Client: My target is a 3-oxoacyl-[acyl-carrier-protein] reductase from leotiomyceta: MADFHGKLAIITGAAKESGIGFATAWLLAEKGADVVLHYNTNQAAAEASVAKIRTLGVTAIAVQADATSPEFGRTIVKAFEEAFPGRNIDIIVNNAGYAAFSPSVTSFTLKEFDDSFHANVRGPLLLLEAALPHLASPGGRIINIGTVVARLGSKFAGIYAGSKAALNAMTLGWAEELGERGITVNVVAPGPIGTDLAPPEEHDLIQKFRAIQHLKRNGTAKEVAEIIAFLASAGSAFVTGQVIGVDGGLSYV

My starting design is a 91-residue minibinder: SDEDEDLEKLFDVLDRLLERLIDVGASSDDAPEFLFLMMHAAFDQGFTSKETYEIFAEFEATADAKIEAGKDGDELMADLAEHMNKAFRAY

Here is the predicted structure of the unmutated complex.
Amino acid sequence: MADFHGKLAIITGAAKESGIGFATAWLLAEKGADVVLHYNTNQAAAEASVAKIRTLGVTAIAVQADATSPEFGRTIVKAFEEAFPGRNIDIIVNNAGYAAFSPSVTSFTLKEFDDSFHANVRGPLLLLEAALPHLASPGGRIINIGTVVARLGSKFAGIYAGSKAALNAMTLGWAEELGERGITVNVVAPGPIGTDLAPPEEHDLIQKFRAIQHLKRNGTAKEVAEIIAFLASAGSAFVTGQVIGVDGGLSYV
Amino acid sequence: SDEDEDLEKLFDVLDRLLERLIDVGASSDDAPEFLFLMMHAAFDQGFTSKETYEIFAEFEATADAKIEAGKDGDELMADLAEHMNKAFRAY
């Protein structure tokens, strides 16, 4: 079991209790990590989530920042500096993002494109840039949340898939550069994740997509968070520059 | 349980939307994949089954009027995508 006492994690897009970001914040805090929980607009959810994390006996703060803003990284790191003076940032989980869908190349908007690339691509870069002076060296961990769609593609998710593929490529460059400081940089690429119980197996919609997946169910936010926590731990020190699918075997049908 | 009921409601609204999409010319291969991706995207962003149901039900409430206004399956899918994208940004 990983131990995160004395560690500090920044987790973006972590307001909603049923999401991957919160599941990660919860799991790291259960193991002793202090948490900077970023949210975009849902203040009520973020405050409730921080209150829950504090019951675990760790320090946690919520930070509002617009993921499409050029100030995204500075805003988050300024809140970190104020709340945790003199601390290092041990773990960054880039989970904030926008999913934008369109049924055709003729039905997207430029705003959807710009917002997606600003949030999913530029946001993680801006956070890394602002955080770099504070990153634990050695021992720092950067985990980018991708998607299986970045590799598989979908005619309905071209903007989203493209933005996440860009993040995958940037991950490789960061892993090369930061590896000299003993910092690892990886992607966790989830497949279909449920927020509650697994959907009924007999439902026709689910059966069509389960035909290619090897584990015939949705994953859980906790199952994804467990892999993120491993990649955040000391035990993963030789894992860097990887895109790791957490998808029940879906990505290589 | 309440989670089971919400998930059942979600699949019921997805089934009804699928039928409407097919009835007005959406591809029988594309429409199910599209609806599954929208549902998956909502769960990945941390929406509960209840919240996800409510988003789709809100769109369903407008679907018959859009069809009567002459929208075909592709246009209805585009409207649903816009609806979902807007809902995702609101959170």
């Amino acid at each position: 079991m990983a131990d995160f006492h004395g560690k500090l994690a920044i987790i973006t897009g972590a307001a909603k209790e049923s999401g991957i970001g919160f599941a990660t914040a919860w799991l790291l805090a259960e193991k002793g990590a202090d948490v900077v929980l970023h949210y975009n607009t849902n203040q009520a959810a973020a405050e409730a989530s921080v209150a829950k994390i504090r019951t675990l006996g760790v320090t946690a703060i919520a930070v509002q920042a617009d993921a499409t803003s050029p100030e995204f990284g500075r805003t988050i790191v300024k809140a970190f500096e104020e709340a945790f003076p003199g601390r290092n940032i041990d773990i960054i989980v880039n989970n904030a993002g926008y999913a934008a869908f369109s049924p055709s190349v003729t039905s997207f908007t430029l705003k959807e494109f710009d917002d997606s690339f600003h949030a999913n691509v530029r946001g993680p870069l801006l956070l890394l840039e602002a955080a770099l002076p504070h990153l634990a060296s050695p021992g720092g961990r950067i985990i980018n949340i991708g998607t299986v769609v970045a590799r598989l593609g979908s005619k309905f998710a071209g903007i989203y898939a493209g933005s996440k593929a860009a993040l995958n490529a940037m991950t490789l460059g960061w892993a090369e550069e930061l590896g000299e400081r003993g910092i690892t940089v990886n992607v966790v690429a989830p497949g279909p994740i449920g927020t509650d119980l697994a959907p009924p197996e007999e439902h026709d919609l689910i059966q069509k997509f389960r035909a290619i997946q090897h584990l015939k169910r949705n994953g859980t936010a906790k199952e994804v968070a467990e892999i993120i926590a491993f990649l955040a731990s000391a035990g993963s020190a030789f894992v860097t520059g990887q895109v790791i699918g957490v998808d029940g075997g879906l990505s290589y049908v | 349980s309440d989670e089971d009921e919400d998930l059942e409601k979600l699949f019921d609204v997805l089934d009804r939307l699928l039928e409407r999409l097919i009835d007005v010319g959406a591809s029988s291969d594309d429409a199910p994949e599209f609806l599954f991706l929208m549902m998956h995207a909502a769960f990945d962003q941390g929406f509960t089954s209840k919240e996800t149901y409510e988003i789709f039900a809100e769109f369903e409430a407008t679907a018959d009027a859009k069809i009567e206004a002459g929208k075909d399956g592709d246009e209805l899918m585009a409207d649903l995508a816009e609806h979902m994208n807007k809902a995702f940004r609101a959170y």

How does it sit?

Consultant: Every structure and outcome here is a computational prediction, unconfirmed by experiment. The binder's helix 2 supplies much of the interface, lying against target F101, F156, P192 and the hydrophobic patch of L205, I206 and F209. Helix 1 flanks it near target L197 and P199. Helix 4 meets target A99, F101 and P103, while the binder's tail reaches target K16 and T41.

Client: Call the best design so far the parent. Binder T48, in a loop, only grazes target S18. Will T48Q let the binder engage the target more strongly?

Consultant: No, about as strongly, by prediction. The longer glutamine rests against target S18, but that polar contact apparently adds little. The parent stays.

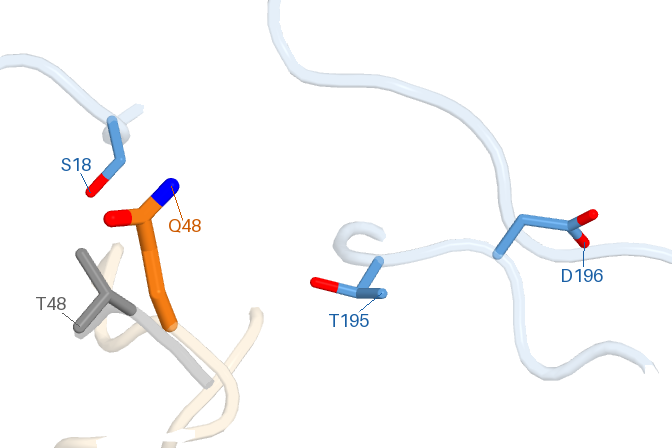
T48Q near target S18, T195 and D196, with the old side chain gray, the new one orange and target residues blue. The close-ups each come from a single predicted structure, whose polar contacts are dashed; the text goes by what most predictions agree on, which may be fewer bonds.

Client: Binder D4, in helix 1, lies against target L197. Give me a call on D4W: keep, cut, or indifferent?

Consultant: Indifferent; predicted binding is flat. Tryptophan covers target L197 and A198, yet the extra nonpolar contact seems to matter little here. D4 remains.

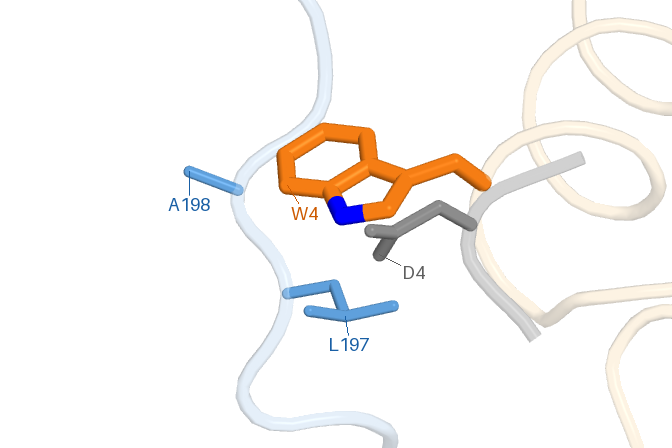
D4W beside target L197 and A198.

Client: Binder S28 sits in a loop without a consistent target contact. Is it correct to say that the S28D variant outperforms the parent?

Consultant: No; predicted binding is on par. Aspartate finds no steady partner either, so its charge probably has little to act on.

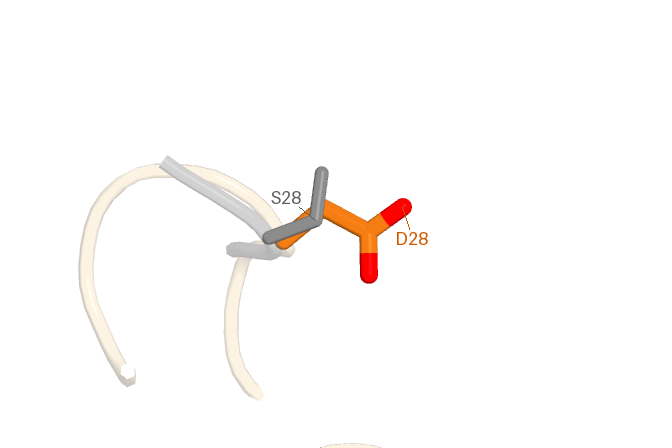
S28D, with no target residue close enough to draw.

Client: Its loop neighbour, D29, brushes target K208. Will D29N strengthen engagement?

Consultant: No, the modelled strength is about the same. Asparagine removes the charge and has no lasting target contact, suggesting that the aspartate's approach to the lysine contributes little.

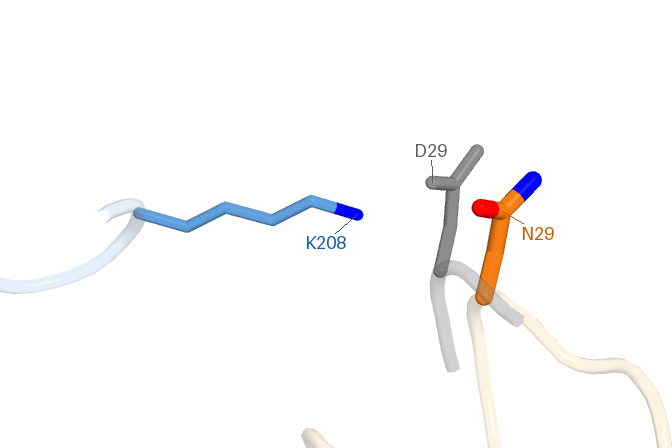
D29N near target K208.

Client: Back to binder D4, against target L197. Keep, cut, or indifferent on D4Y?

Consultant: Indifferent; computed binding is level. Tyrosine only skims target L197 and A198, and binder F36 loses touch with target I206. With neither aromatic helping, position 4 looks peripheral.

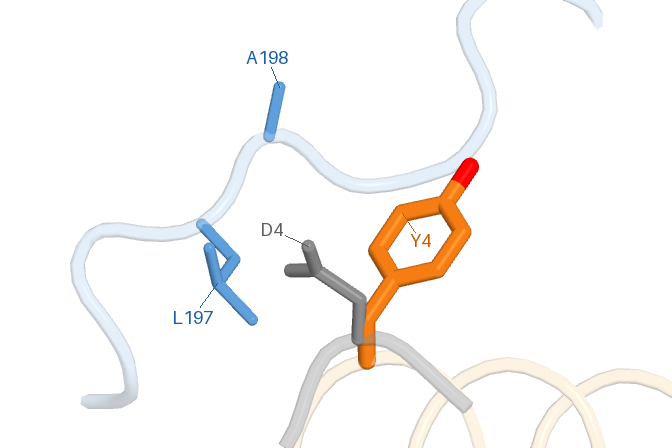
D4Y beside target L197 and A198.

Client: Binder F11 in helix 1 touches target P199 and I206. Binder F36 in helix 2 meets target L205, I206 and F209, and the binder's terminal Y91 meets target K16. Is it correct that F11N+F36M+Y91Q outperforms the parent?

Consultant: No; it is predicted to be on par. Asparagine just reaches target L197 and A198, methionine lies against target P199 and I206, and glutamine stays on target K16. The flexible methionine may preserve enough hydrophobic cover, though the changes could also offset one another. The starting design remains the parent.

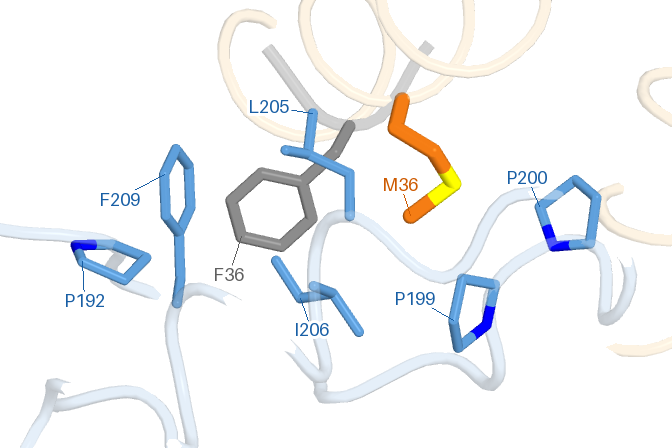
F36M among target P192, P199, L205, I206 and F209.

Client: Binder H40, in helix 2, rests on target P192. Will H40Q make the binder engage more strongly?

Consultant: Yes, more strongly in the prediction. Glutamine retains that contact and adds hydrogen bonds to target N218 and the backbone of target I193. Its flexible amide probably reaches polar partners that the histidine ring cannot. H40Q joins the parent.

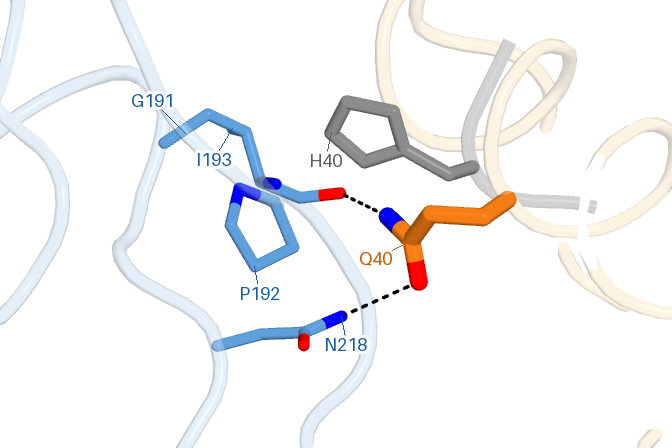
H40Q with target G191, P192, I193 and N218.

Client: Besides that Q40, the binder has loop residue G46, whose backbone hydrogen-bonds to target S18, and M77 in helix 4, touching target P103. What is your call on Q40N+G46E+M77V?

Consultant: Cut; predicted binding is far worse. The shorter asparagine keeps target P192 and N218 but loses the bond to target I193. Glutamate retains the bond to target S18, presses against target K16 and G19, and bonds to that lysine's backbone. Valine still touches target P103, while binder F34 loses it and binder L37 leaves target F156. Lost reach at position 40 or lost glycine flexibility could be responsible, but the changes aren't tested separately.

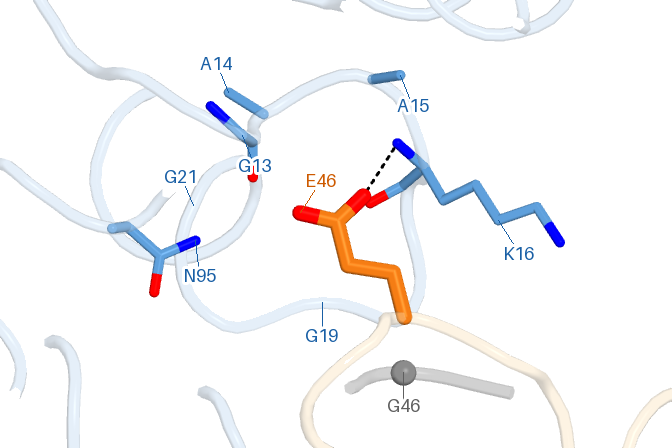
G46E near target G13, K16, G19 and N95.

Client: Binder D44, in helix 2, hydrogen-bonds to the backbone of target I193. Is it correct that D44F beats the parent?

Consultant: No; computed performance is similar. Phenylalanine settles against target I20 and P190, while the aspartate's bond disappears, as does the one from binder Q40 to target N218. New hydrophobic contact may roughly repay the polar losses. D44 stays.

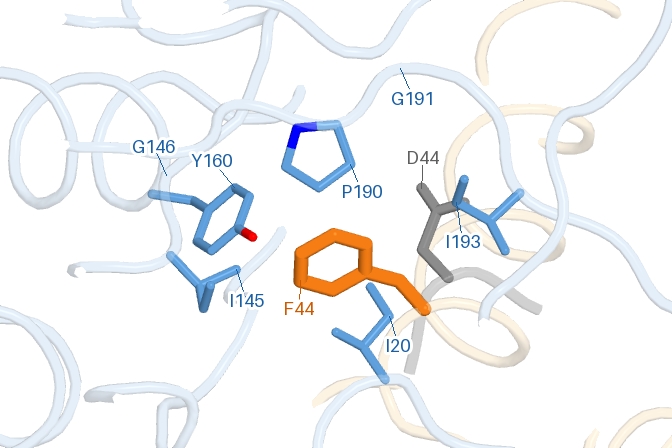
D44F among target I20, Y160, P190 and I193.

Client: Binder A41, also in helix 2, sits against target F101. Will A41G tighten binding?

Consultant: No, it should bind about as strongly, going by the model. Without the methyl group, glycine hardly reaches the ring, so that small contact appears dispensable. The parent keeps alanine.

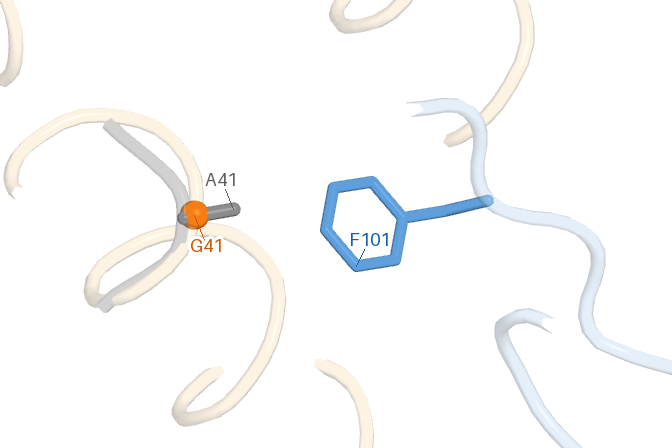
A41G beside target F101.

Client: In helix 2, binder P32 grazes target L205, and binder D44 bonds to target I193. In helix 4, binder A81 lightly touches target F101, S102 and P103. Keep, cut, or indifferent on P32A+D44N+A81V?

Consultant: Indifferent; expected binding is flat. Alanine still grazes target L205, asparagine bonds to the backbones of target G191 and I193, and valine sits more snugly on the same target loop. However, binder F34 loses target P103 and binder N85 loses target A100, so gains and losses may cancel. None of these changes carries forward.

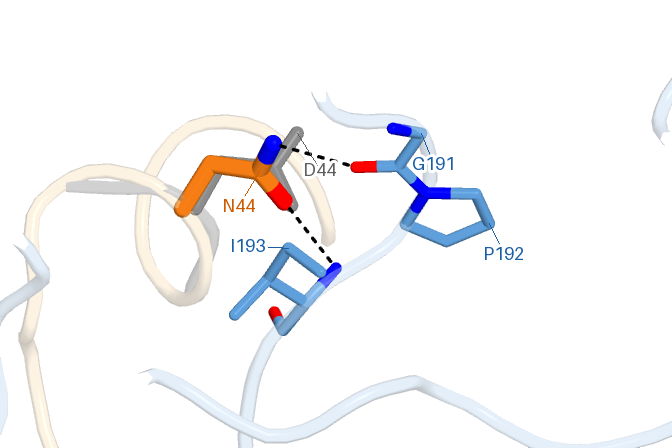
D44N with target G191, P192 and I193.

Client: In this parent, binder D4 in helix 1 and D74 in helix 4 have no stable target contact, while binder M38 in helix 2 touches target F101. Is it correct that D4E+M38L+D74L outperforms the parent?

Consultant: Correct; it is predicted to bind better, and becomes the parent. Glutamate remains unengaged, binder L38 keeps target F101, and binder L74 gains target P103. Binder Y91 also contacts and hydrogen-bonds to target N42. Offering a nonpolar proline ring leucine instead of a carboxylate is plausibly helpful, but no single change can take the credit.

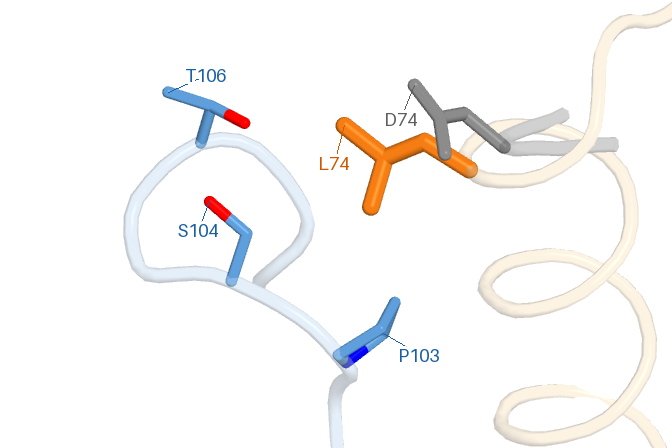
D74L near target P103, S104 and T106.

Client: Binder A90, in the tail, hydrogen-bonds through its backbone to target T41. Will A90D let it engage more strongly?

Consultant: Yes, predicted binding is stronger, and A90D is carried forward. Aspartate lies against target K16, forms a salt bridge with it, and hydrogen-bonds to target T41. Other contacts shift too: binder E51 gives up its bridge to target K16, binder Q45 gains target Y98 and A99, and binder L37 trades target F156 for F209. The new charge pair probably helps anchor the tail.

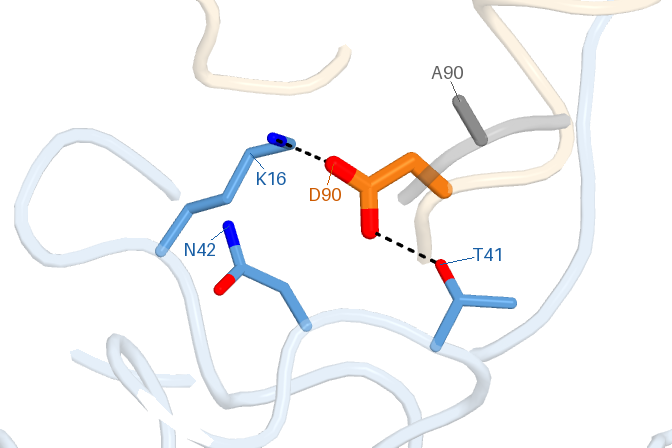
A90D with target K16, T41 and N42.

Client: Binder Y91 now nestles among target H38, N40, A67, A96, G97 and Y98, hydrogen-bonding to the backbones of target N40 and A67. Your call on Y91M?

Consultant: Cut; modelled binding worsens. Methionine only brushes target N40, T41 and N42, and binder Q45 loses target Y98 and A99. The pocket likely suits tyrosine's flat ring and hydroxyl. The earlier variant containing Y91Q may have tolerated the loss because that parent's tyrosine lay against target K16, outside this pocket.

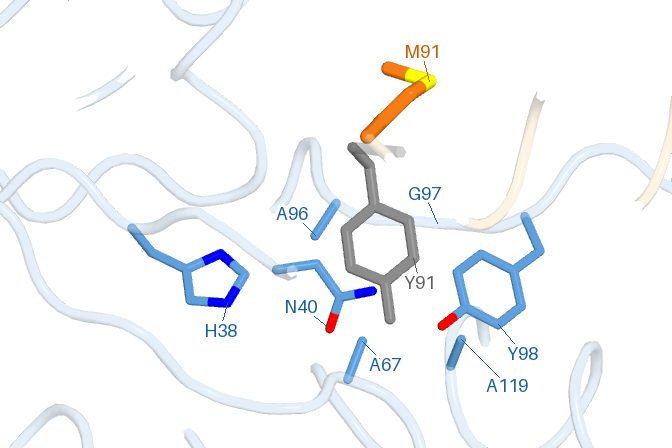
Y91M with target H38, N40, A67, A96, G97 and Y98.

Client: Which design comes out best overall?

Consultant: The one carrying D4E+M38L+H40Q+D74L+A90D. It is predicted to bind far better than the start, with a confidently modelled interface.

Its sequence is: SDEEEDLEKLFDVLDRLLERLIDVGASSDDAPEFLFLLMQAAFDQGFTSKETYEIFAEFEATADAKIEAGKDGLELMADLAEHMNKAFRDY

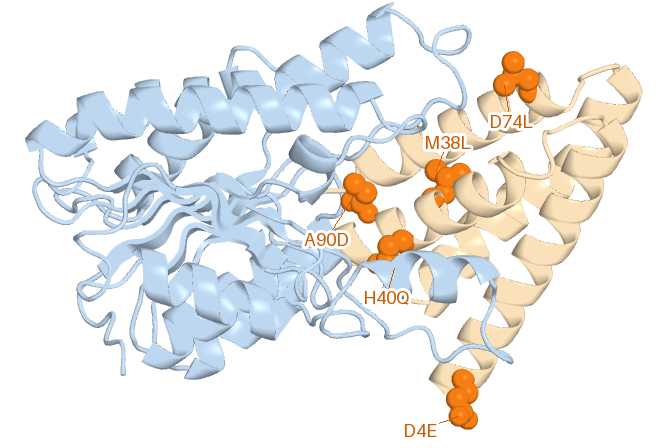
The whole final complex, with the target pale blue, the binder pale orange and side chains that differ from the start as orange spheres.

Client: So what does this target want from a binder?

Consultant: The predictions favor a hydrophobic face held by well-placed polar groups. The clearest preferences are glutamine at binder position 40, reaching the backbone of target I193; aspartate at binder 90, pairing with target K16; and, alongside it, tyrosine at binder 91, filling the pocket by target A67 and Y98.

Nonpolar binder residues F34, F36, L37 and L38 cover target F101, F156 and the patch around target F209, while binder L74, M77 and A78 surround target P103. Binder D30, E33 and R89 form salt bridges to target K155, K208 and the E112 and D115 pair, respectively. The individual worth of these contacts is untested.

The predictions argue against methionine in place of the pocketed tyrosine, and strongly against combining Q40N+G46E+M77V. They show little return from the changes tried at binder positions 28, 29, 41, 44 and 48, or from aromatics at position 4, even where those add contacts.